# Substitutions in a minibinder directed at MinC

The target is MinC from Bacillota, a septum site-determining protein that helps position bacterial cell division. The site is a largely hydrophobic surface of strands, bordered by loops bearing polar, charged and nonpolar side chains.

Target sequence: MTRETVNNSSSTKPSVDSGFPIELEGLVDDNTILVQRTLRSGQSICHDGNVVVMGDVNPGAEIVAAGNIIVMGALRGVVHAGAQGDNDALVLAFRLRPTQLRIANHITRPPEEEESDPDYPEVARIKNDVVTIETFNAQMK

Starting binder, 86 residues: DIEEEYERFLDELERRAGVKDREDARLFSLARMIVRAIFRIRRENGALSPEEEREMVRKLDLAIAFVLSDVLGEPVGGLPPRFWPQ

The two are predicted to dock like this:
Amino acid sequence: MTRETVNNSSSTKPSVDSGFPIELEGLVDDNTILVQRTLRSGQSICHDGNVVVMGDVNPGAEIVAAGNIIVMGALRGVVHAGAQGDNDALVLAFRLRPTQLRIANHITRPPEEEESDPDYPEVARIKNDVVTIETFNAQMK
Amino acid sequence: DIEEEYERFLDELERRAGVKDREDARLFSLARMIVRAIFRIRRENGALSPEEEREMVRKLDLAIAFVLSDVLGEPVGGLPPRFWPQ
């Protein structure tokens, strides 16, 4: 008689420990984690949902999210939105200067030509199979 | 309650836009997620200074306006409905 063993190795894919809580119970909707700190060099988050950062993402920090990545400050680290193949995921930041930005399977590195920091958000998303970066323009018509 | 004002605003916009496809629905869901995340921080971290609160609201308004600009067909102007002229 063969007893089916339910003791499969739980493939733990939670974020690596980096001083960030792993508990995700009580998340708002849509499996979103909320980070109210600047992510510093050497810190990383890996989450099977959306990530919202109320702070900056410094060089050497990394975020991998199955959903969207929202940074309410300067994004200068490495980010991967839509990490499980969601081409509709986006990355929003109030200064979008990532070391590397990937959405699903598309990688880009924004140019470093702009010196001034806009007061307006920027969004990276896939349009026509290309990662496109757009800046909010209050004068759009 | 300002969070409820944002939620009602988004509900009304989604209803009026007559969400036609999955992409529109995802953008409204994203806008609600940003609102809820911001106000959860506010509840959990205690009082912000008046200046910090104004900056948080300004950034929130801009993020929502940008996320929904494609669904609405034009820029929303960056202010929540409670600040728009009637």

All structures here are computed, so every effect on binding is a prediction, not a measurement. Each mutant is built on and compared with the working design, the best so far. Substitutions are always in the binder, and MinC residues are marked as the target's.

## R26I and D70Y

R26 in helix 2 and D70 in helix 3 form salt bridges with target D86 and R125, respectively. With R26I and D70Y, predicted affinity falls sharply. No reliable complex emerges, possibly because both charge pairs are removed.

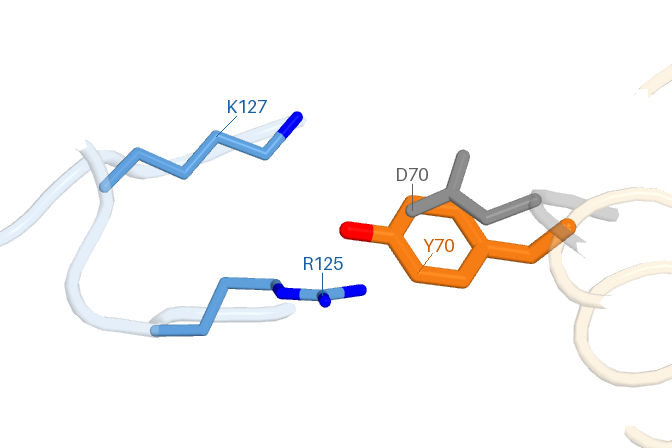
D70Y overlaid on the earlier pose near target R125 and K127, with the old side chain gray, the new orange and target residues blue. Dashes in these pictures mark polar contacts in a single prediction; the text goes by what most predictions agree on, which may be fewer bonds.

## I34H and F66Y

I34 contacts target I70, while F66 lies against target P121, E122, V123 and F136. Introducing I34H and F66Y greatly weakens predicted binding. The binder cannot be placed reliably; a polar histidine may suit the hydrophobic strands poorly, but neither substitution is isolated.

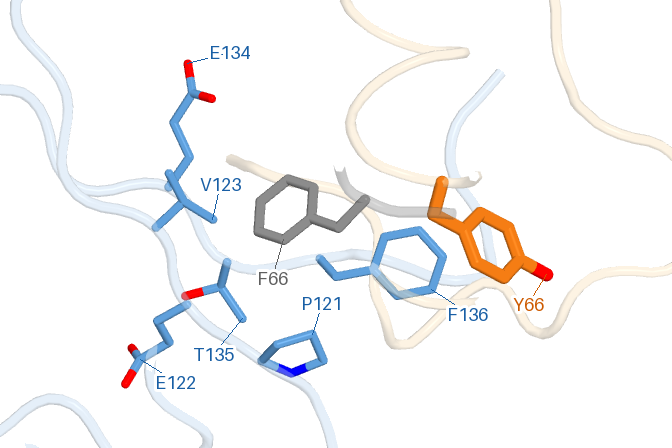
F66Y overlaid on the earlier pose near target P121, V123 and F136.

## M33I and M56Q

M33 in helix 2 touches target T32 and N50; M56 in helix 3 has no stable partner. With M33I and M56Q applied, binding is predicted to be enhanced, and both enter the working design. In a shifted pose, I33 meets target N50 and I70, while Q56 hydrogen-bonds to target Q36 and rests on target M54. Binder L60 and A63 also reach target M72. The glutamine amide plausibly anchors helix 3, although either substitution could contribute.

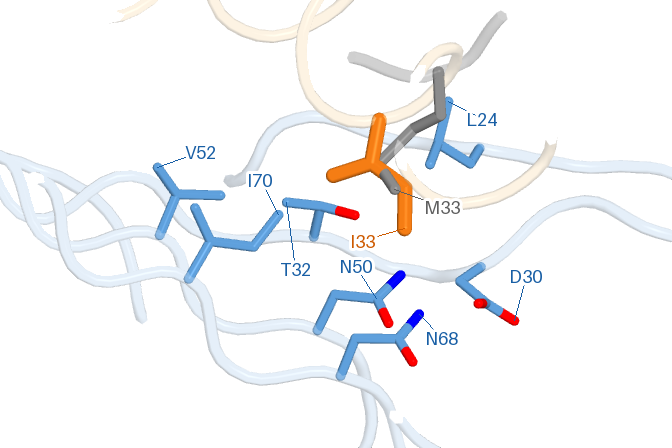
M33I beside target T32, N50 and I70.

## A63L and F66A

A63 touches target M72, and F66 spans target Y120, P121, F136 and N137. With A63L and F66A, modelled binding holds roughly steady, and neither is kept. The pose shifts, with L63 reaching target L92 and P121 and A66 retaining only target F136. Bulk gained at one position may offset bulk lost a turn away.

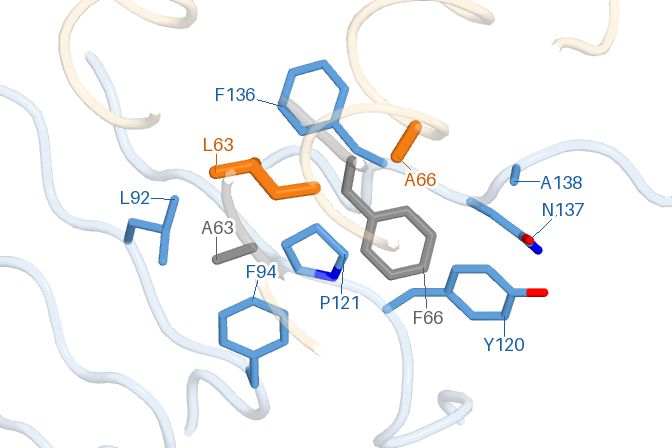
F66A and A63L near target L92, P121 and F136.

## L48Y and Q56M

Loop residue L48 grazes target Q36, the hydrogen-bond partner of binder Q56. In the L48Y/Q56M mutant, the binder's predicted hold is weaker. The pose shifts, Y48 makes only glancing contact, and M56 keeps target M54. Methionine cannot replace the amide's hydrogen bond, a likely source of the loss.

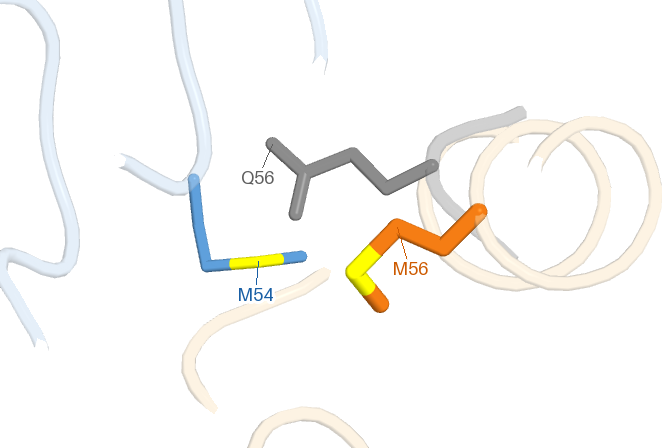
Q56M beside target M54, with the old binder overlaid on the new pose.

## E23K and R26M

E23 forms a salt bridge with target R125, and R26 lies against target D88 and L90. With E23K and R26M, the modelled interaction suffers greatly. In the shifted pose, K23 sits near target R125 and M26 merely brushes target N68. Repulsion between positive charges probably compounds the lost arginine contacts.

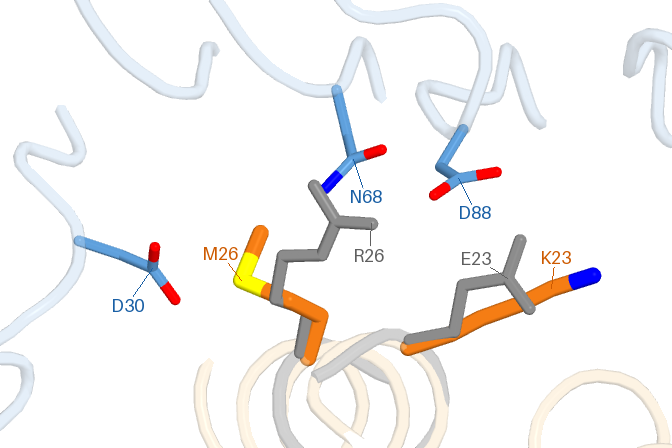
R26M and E23K with target N68 and D88, the old binder overlaid on the new pose.

## L30V, A37G, R40M and G73S

L30 nestles among target N68, I70, L90 and L92. A37 and R40 graze target L34, and G73 has no stable partner. With L30V, A37G, R40M and G73S, predicted affinity falls steeply. The binder shifts, and although M40 contacts target G26, V28 and L34, V30 loses target I70 and L92. Neither G37 nor S73 makes steady contact. Valine may be too short, and glycine may destabilize helix 2.

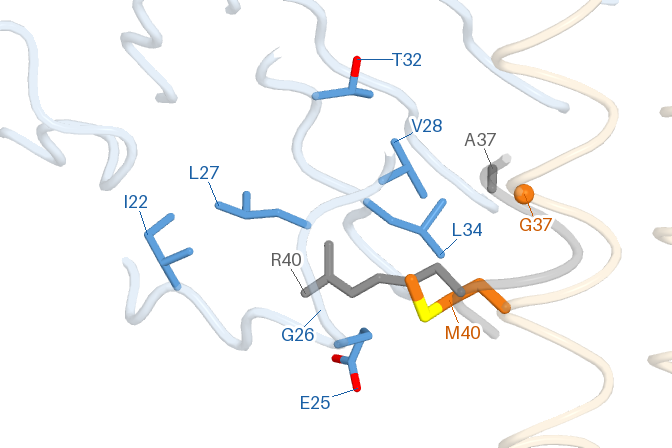
R40M and A37G near target G26, V28 and L34.

## R26M and K59R

R26 contacts target D88 and L90, while K59 leans on target F94. Placing R26M and K59R in the binder severely weakens predicted binding. No dependable pose remains to explain why, though methionine lacks arginine's charge complementarity with the acidic target loop.

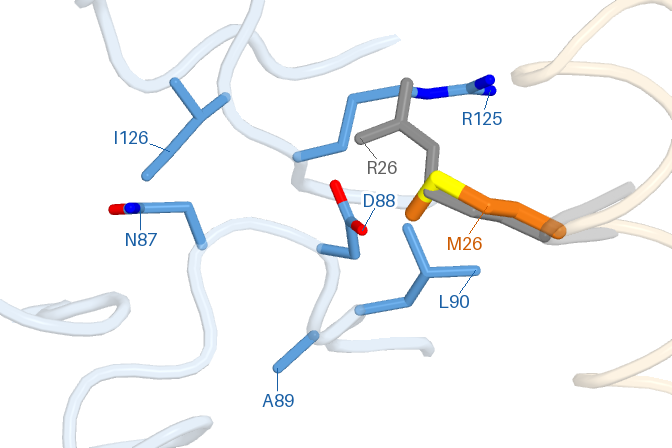
R26M overlaid on the earlier pose near target D88 and L90.

## R26Y and L27E

R26 sits against target D88 and L90, and L27 against target F136. With R26Y and L27E applied, binding is expected to be greatly reduced. The binder's placement becomes uncertain. Removing a positive charge near aspartate and adding a carboxylate near phenylalanine could both be costly.

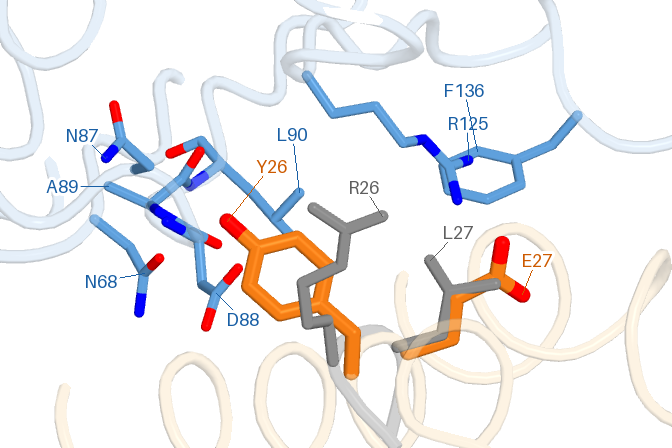
R26Y and L27E overlaid on the earlier pose near target D88, L90 and F136.

## Q56F and F66M

Q56 engages target Q36 and M54, and F66 covers target Y120, P121, F136 and N137. With Q56F and F66M, computed binding deteriorates relative to the working design. F56 contacts target M54 and M72 but loses the hydrogen bond, while M66 keeps only target P121 and F136. The added nonpolar contact apparently fails to compensate.

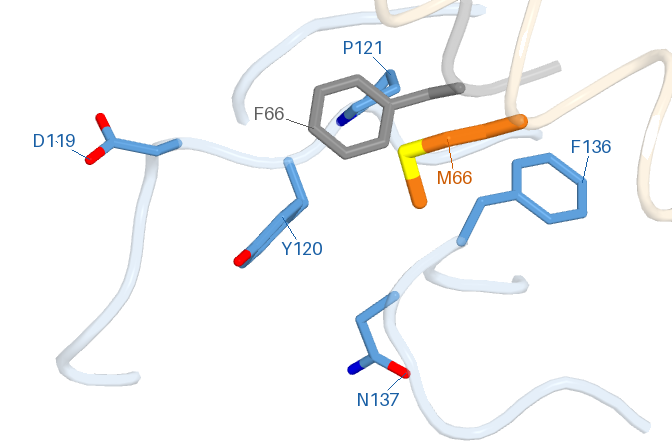
F66M near target Y120, P121 and F136.

## A37K and I41L

Both A37 and I41 touch target L34, the alanine only lightly. In the A37K/I41L mutant, the predicted hold on MinC is much weaker. No trustworthy pose results; a long, charged lysine may fit poorly against this hydrophobic strand.

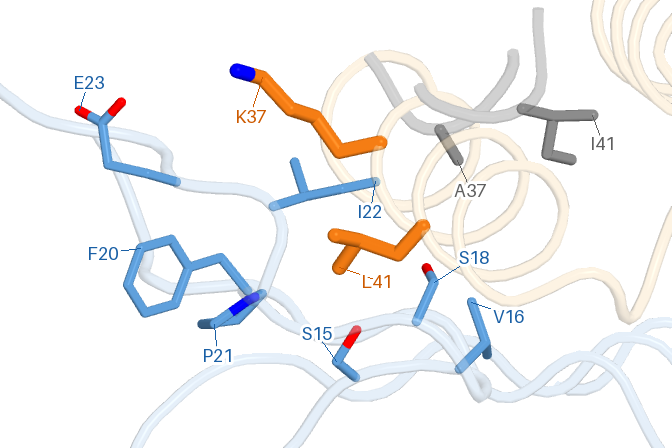
A37K and I41L overlaid on the earlier pose near target F20, P21 and I22.

## R36F and V71T

R36 forms a salt bridge with target D29, whereas V71 makes no persistent contact. With R36F and V71T, the predicted interaction suffers badly. F36 still touches target D29, T71 stays unengaged, and the pose shifts, breaking the bridge from binder R22 to target D88. Lost charge pairing is a likely cause.

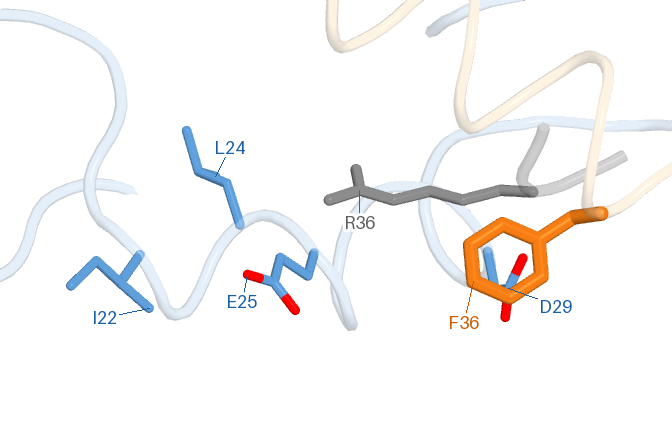
R36F near target L24, E25 and D29.

## L27I, L48V, F66L and D70E

L27, F66 and D70 all contact target F136, and L48 skims target Q36. With L27I, L48V, F66L and D70E, predicted affinity stays about where it was, and the working design is retained. L66 covers target Y120, P121 and F136, E70 keeps target F136, and I27 and V48 make light contacts. Preserving hydrophobicity and charge probably explains the tolerance.

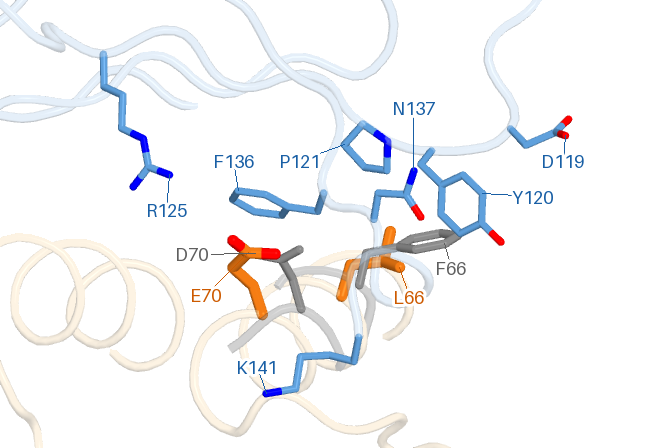
F66L and D70E near target Y120, P121 and F136.

## A37V and L60V

A37 brushes target L34, while L60 rests on target M54 and M72. Together, A37V and L60V weaken predicted binding. In a shifted pose, V37 engages target L34 and V52, but V60 scarcely reaches target M72. Shortening the leucine may cost more than enlarging the alanine gains.

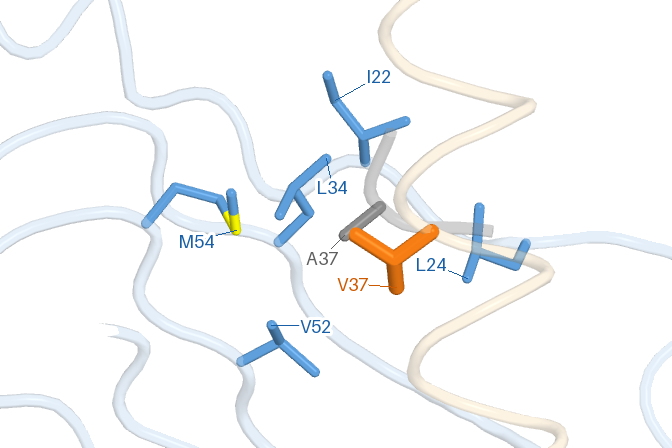
A37V near target L34, V52 and M54.

## R22F, R26M, L27D and P75E

R22 forms a salt bridge with target D88, which binder R26 also touches. L27 and P75 contact target F136 and M140, respectively. With R22F, R26M, L27D and P75E applied, modelled binding is drastically reduced. No credible pose is found, perhaps because a more negative binder suits the acidic loop and nonpolar patches poorly.

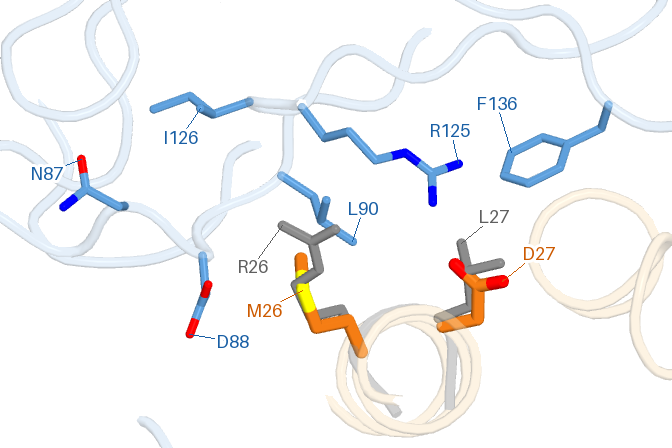
R26M and L27D overlaid on the earlier pose near target D88, L90 and F136.

## Q56A and F66S

Q56 hydrogen-bonds to target Q36, and F66 lies across the patch around target P121. With Q56A and F66S, predicted binding deteriorates sharply. A56 only grazes target M54. S66 keeps target P121 and hydrogen-bonds to the backbone of target F136, which seemingly cannot replace the lost amide and ring.

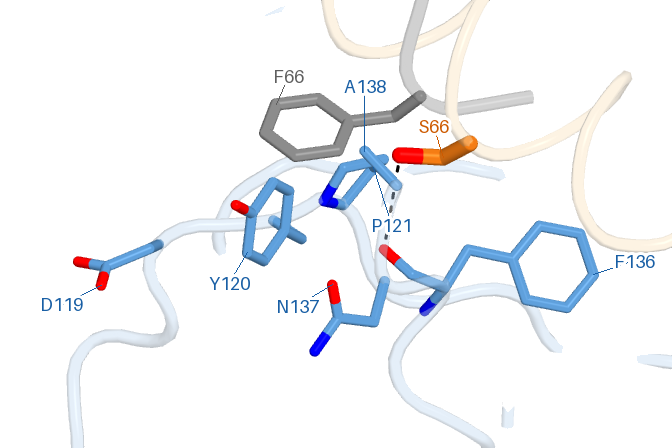
F66S near target Y120, P121 and F136.

## L30I and A63M

L30 contacts target N68, I70, L90 and L92, while A63 reaches only target M72. In the L30I/A63M mutant, the predicted hold is stronger, and both substitutions are carried forward. I30 keeps target N68 and I70, M63 spreads over target M72, A93, F94 and P121, and R26 gains a hydrogen bond to target N68. Flexible methionine plausibly fills space that alanine leaves empty, though its effect is not isolated.

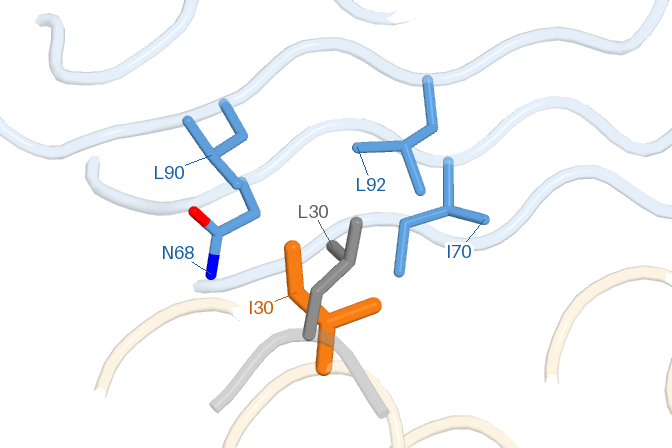
L30I among target N68, I70, L90 and L92.

## E23Y, R40H, L48H and F66Y

E23 pairs with target R125, and F66 contacts target Y120 and P121. R40 skims target E25 through V28 and L34, and L48 grazes target Q36. With E23Y, R40H, L48H and F66Y, the modelled interaction benefits, and all are kept. Y23 lies on target L90 and R125, H40 on target G26, V28 and L34, and H48 on target Q36, while Y66 adds target F136. Closer packing by these rings may outweigh the lost salt bridge. Tolerance of Y66 here suggests that I34H drove the earlier loss, although the backgrounds differ.

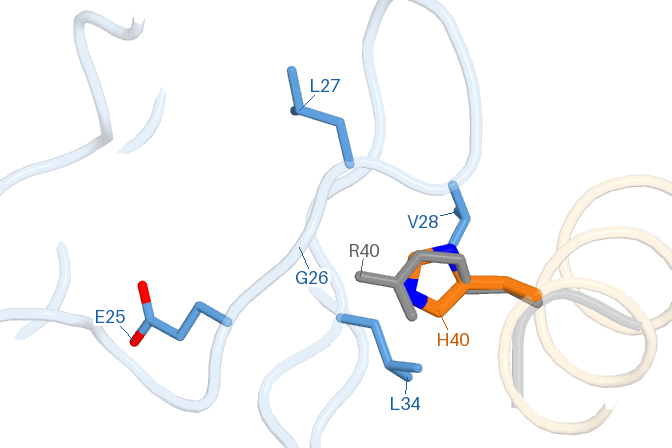
R40H near target G26, V28 and L34.

## The resulting design

The best design combines E23Y, L30I, M33I, R40H, L48H, M56Q, A63M and F66Y. It is predicted to bind far better than the starting binder, with a confidently modelled interface.

Final sequence: DIEEEYERFLDELERRAGVKDRYDARLFSIARIIVRAIFHIRRENGAHSPEEEREQVRKLDLMIAYVLSDVLGEPVGGLPPRFWPQ

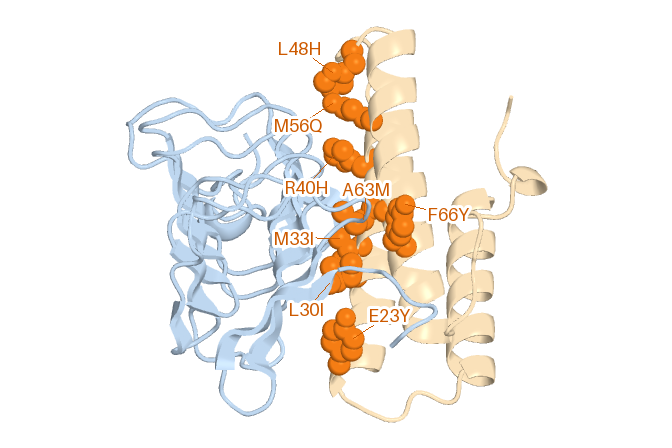
The whole final complex, with the target pale blue, the binder pale orange and side chains differing from the start as orange spheres.

## What MinC wants from a binder

Because substitutions come in groups, preferences at single positions are inferences. On helix 2, the predictions favor arginines at 22 and 26 beside the target's D86/D88 loop, and at 36 opposite target D29. They favor sizeable aliphatic residues at 27, 30, 33 and 41 over the strands, and accommodate rings at 23, 40 and loop position 48.

On helix 3, they favor glutamine at 56 to hydrogen-bond with target Q36, and leucine at 60 and methionine at 63 to cover target M54, M72 and F94. Position 66 suits an aromatic residue or leucine against target Y120, P121 and F136; alanine is tolerated alongside a larger residue at 63.

The predictions argue against replacing R26, R36 or Q56, shortening 30 or 60 to valine, placing acids at 27 or lysine opposite target R125, and exchanging A37 for glycine, valine or lysine.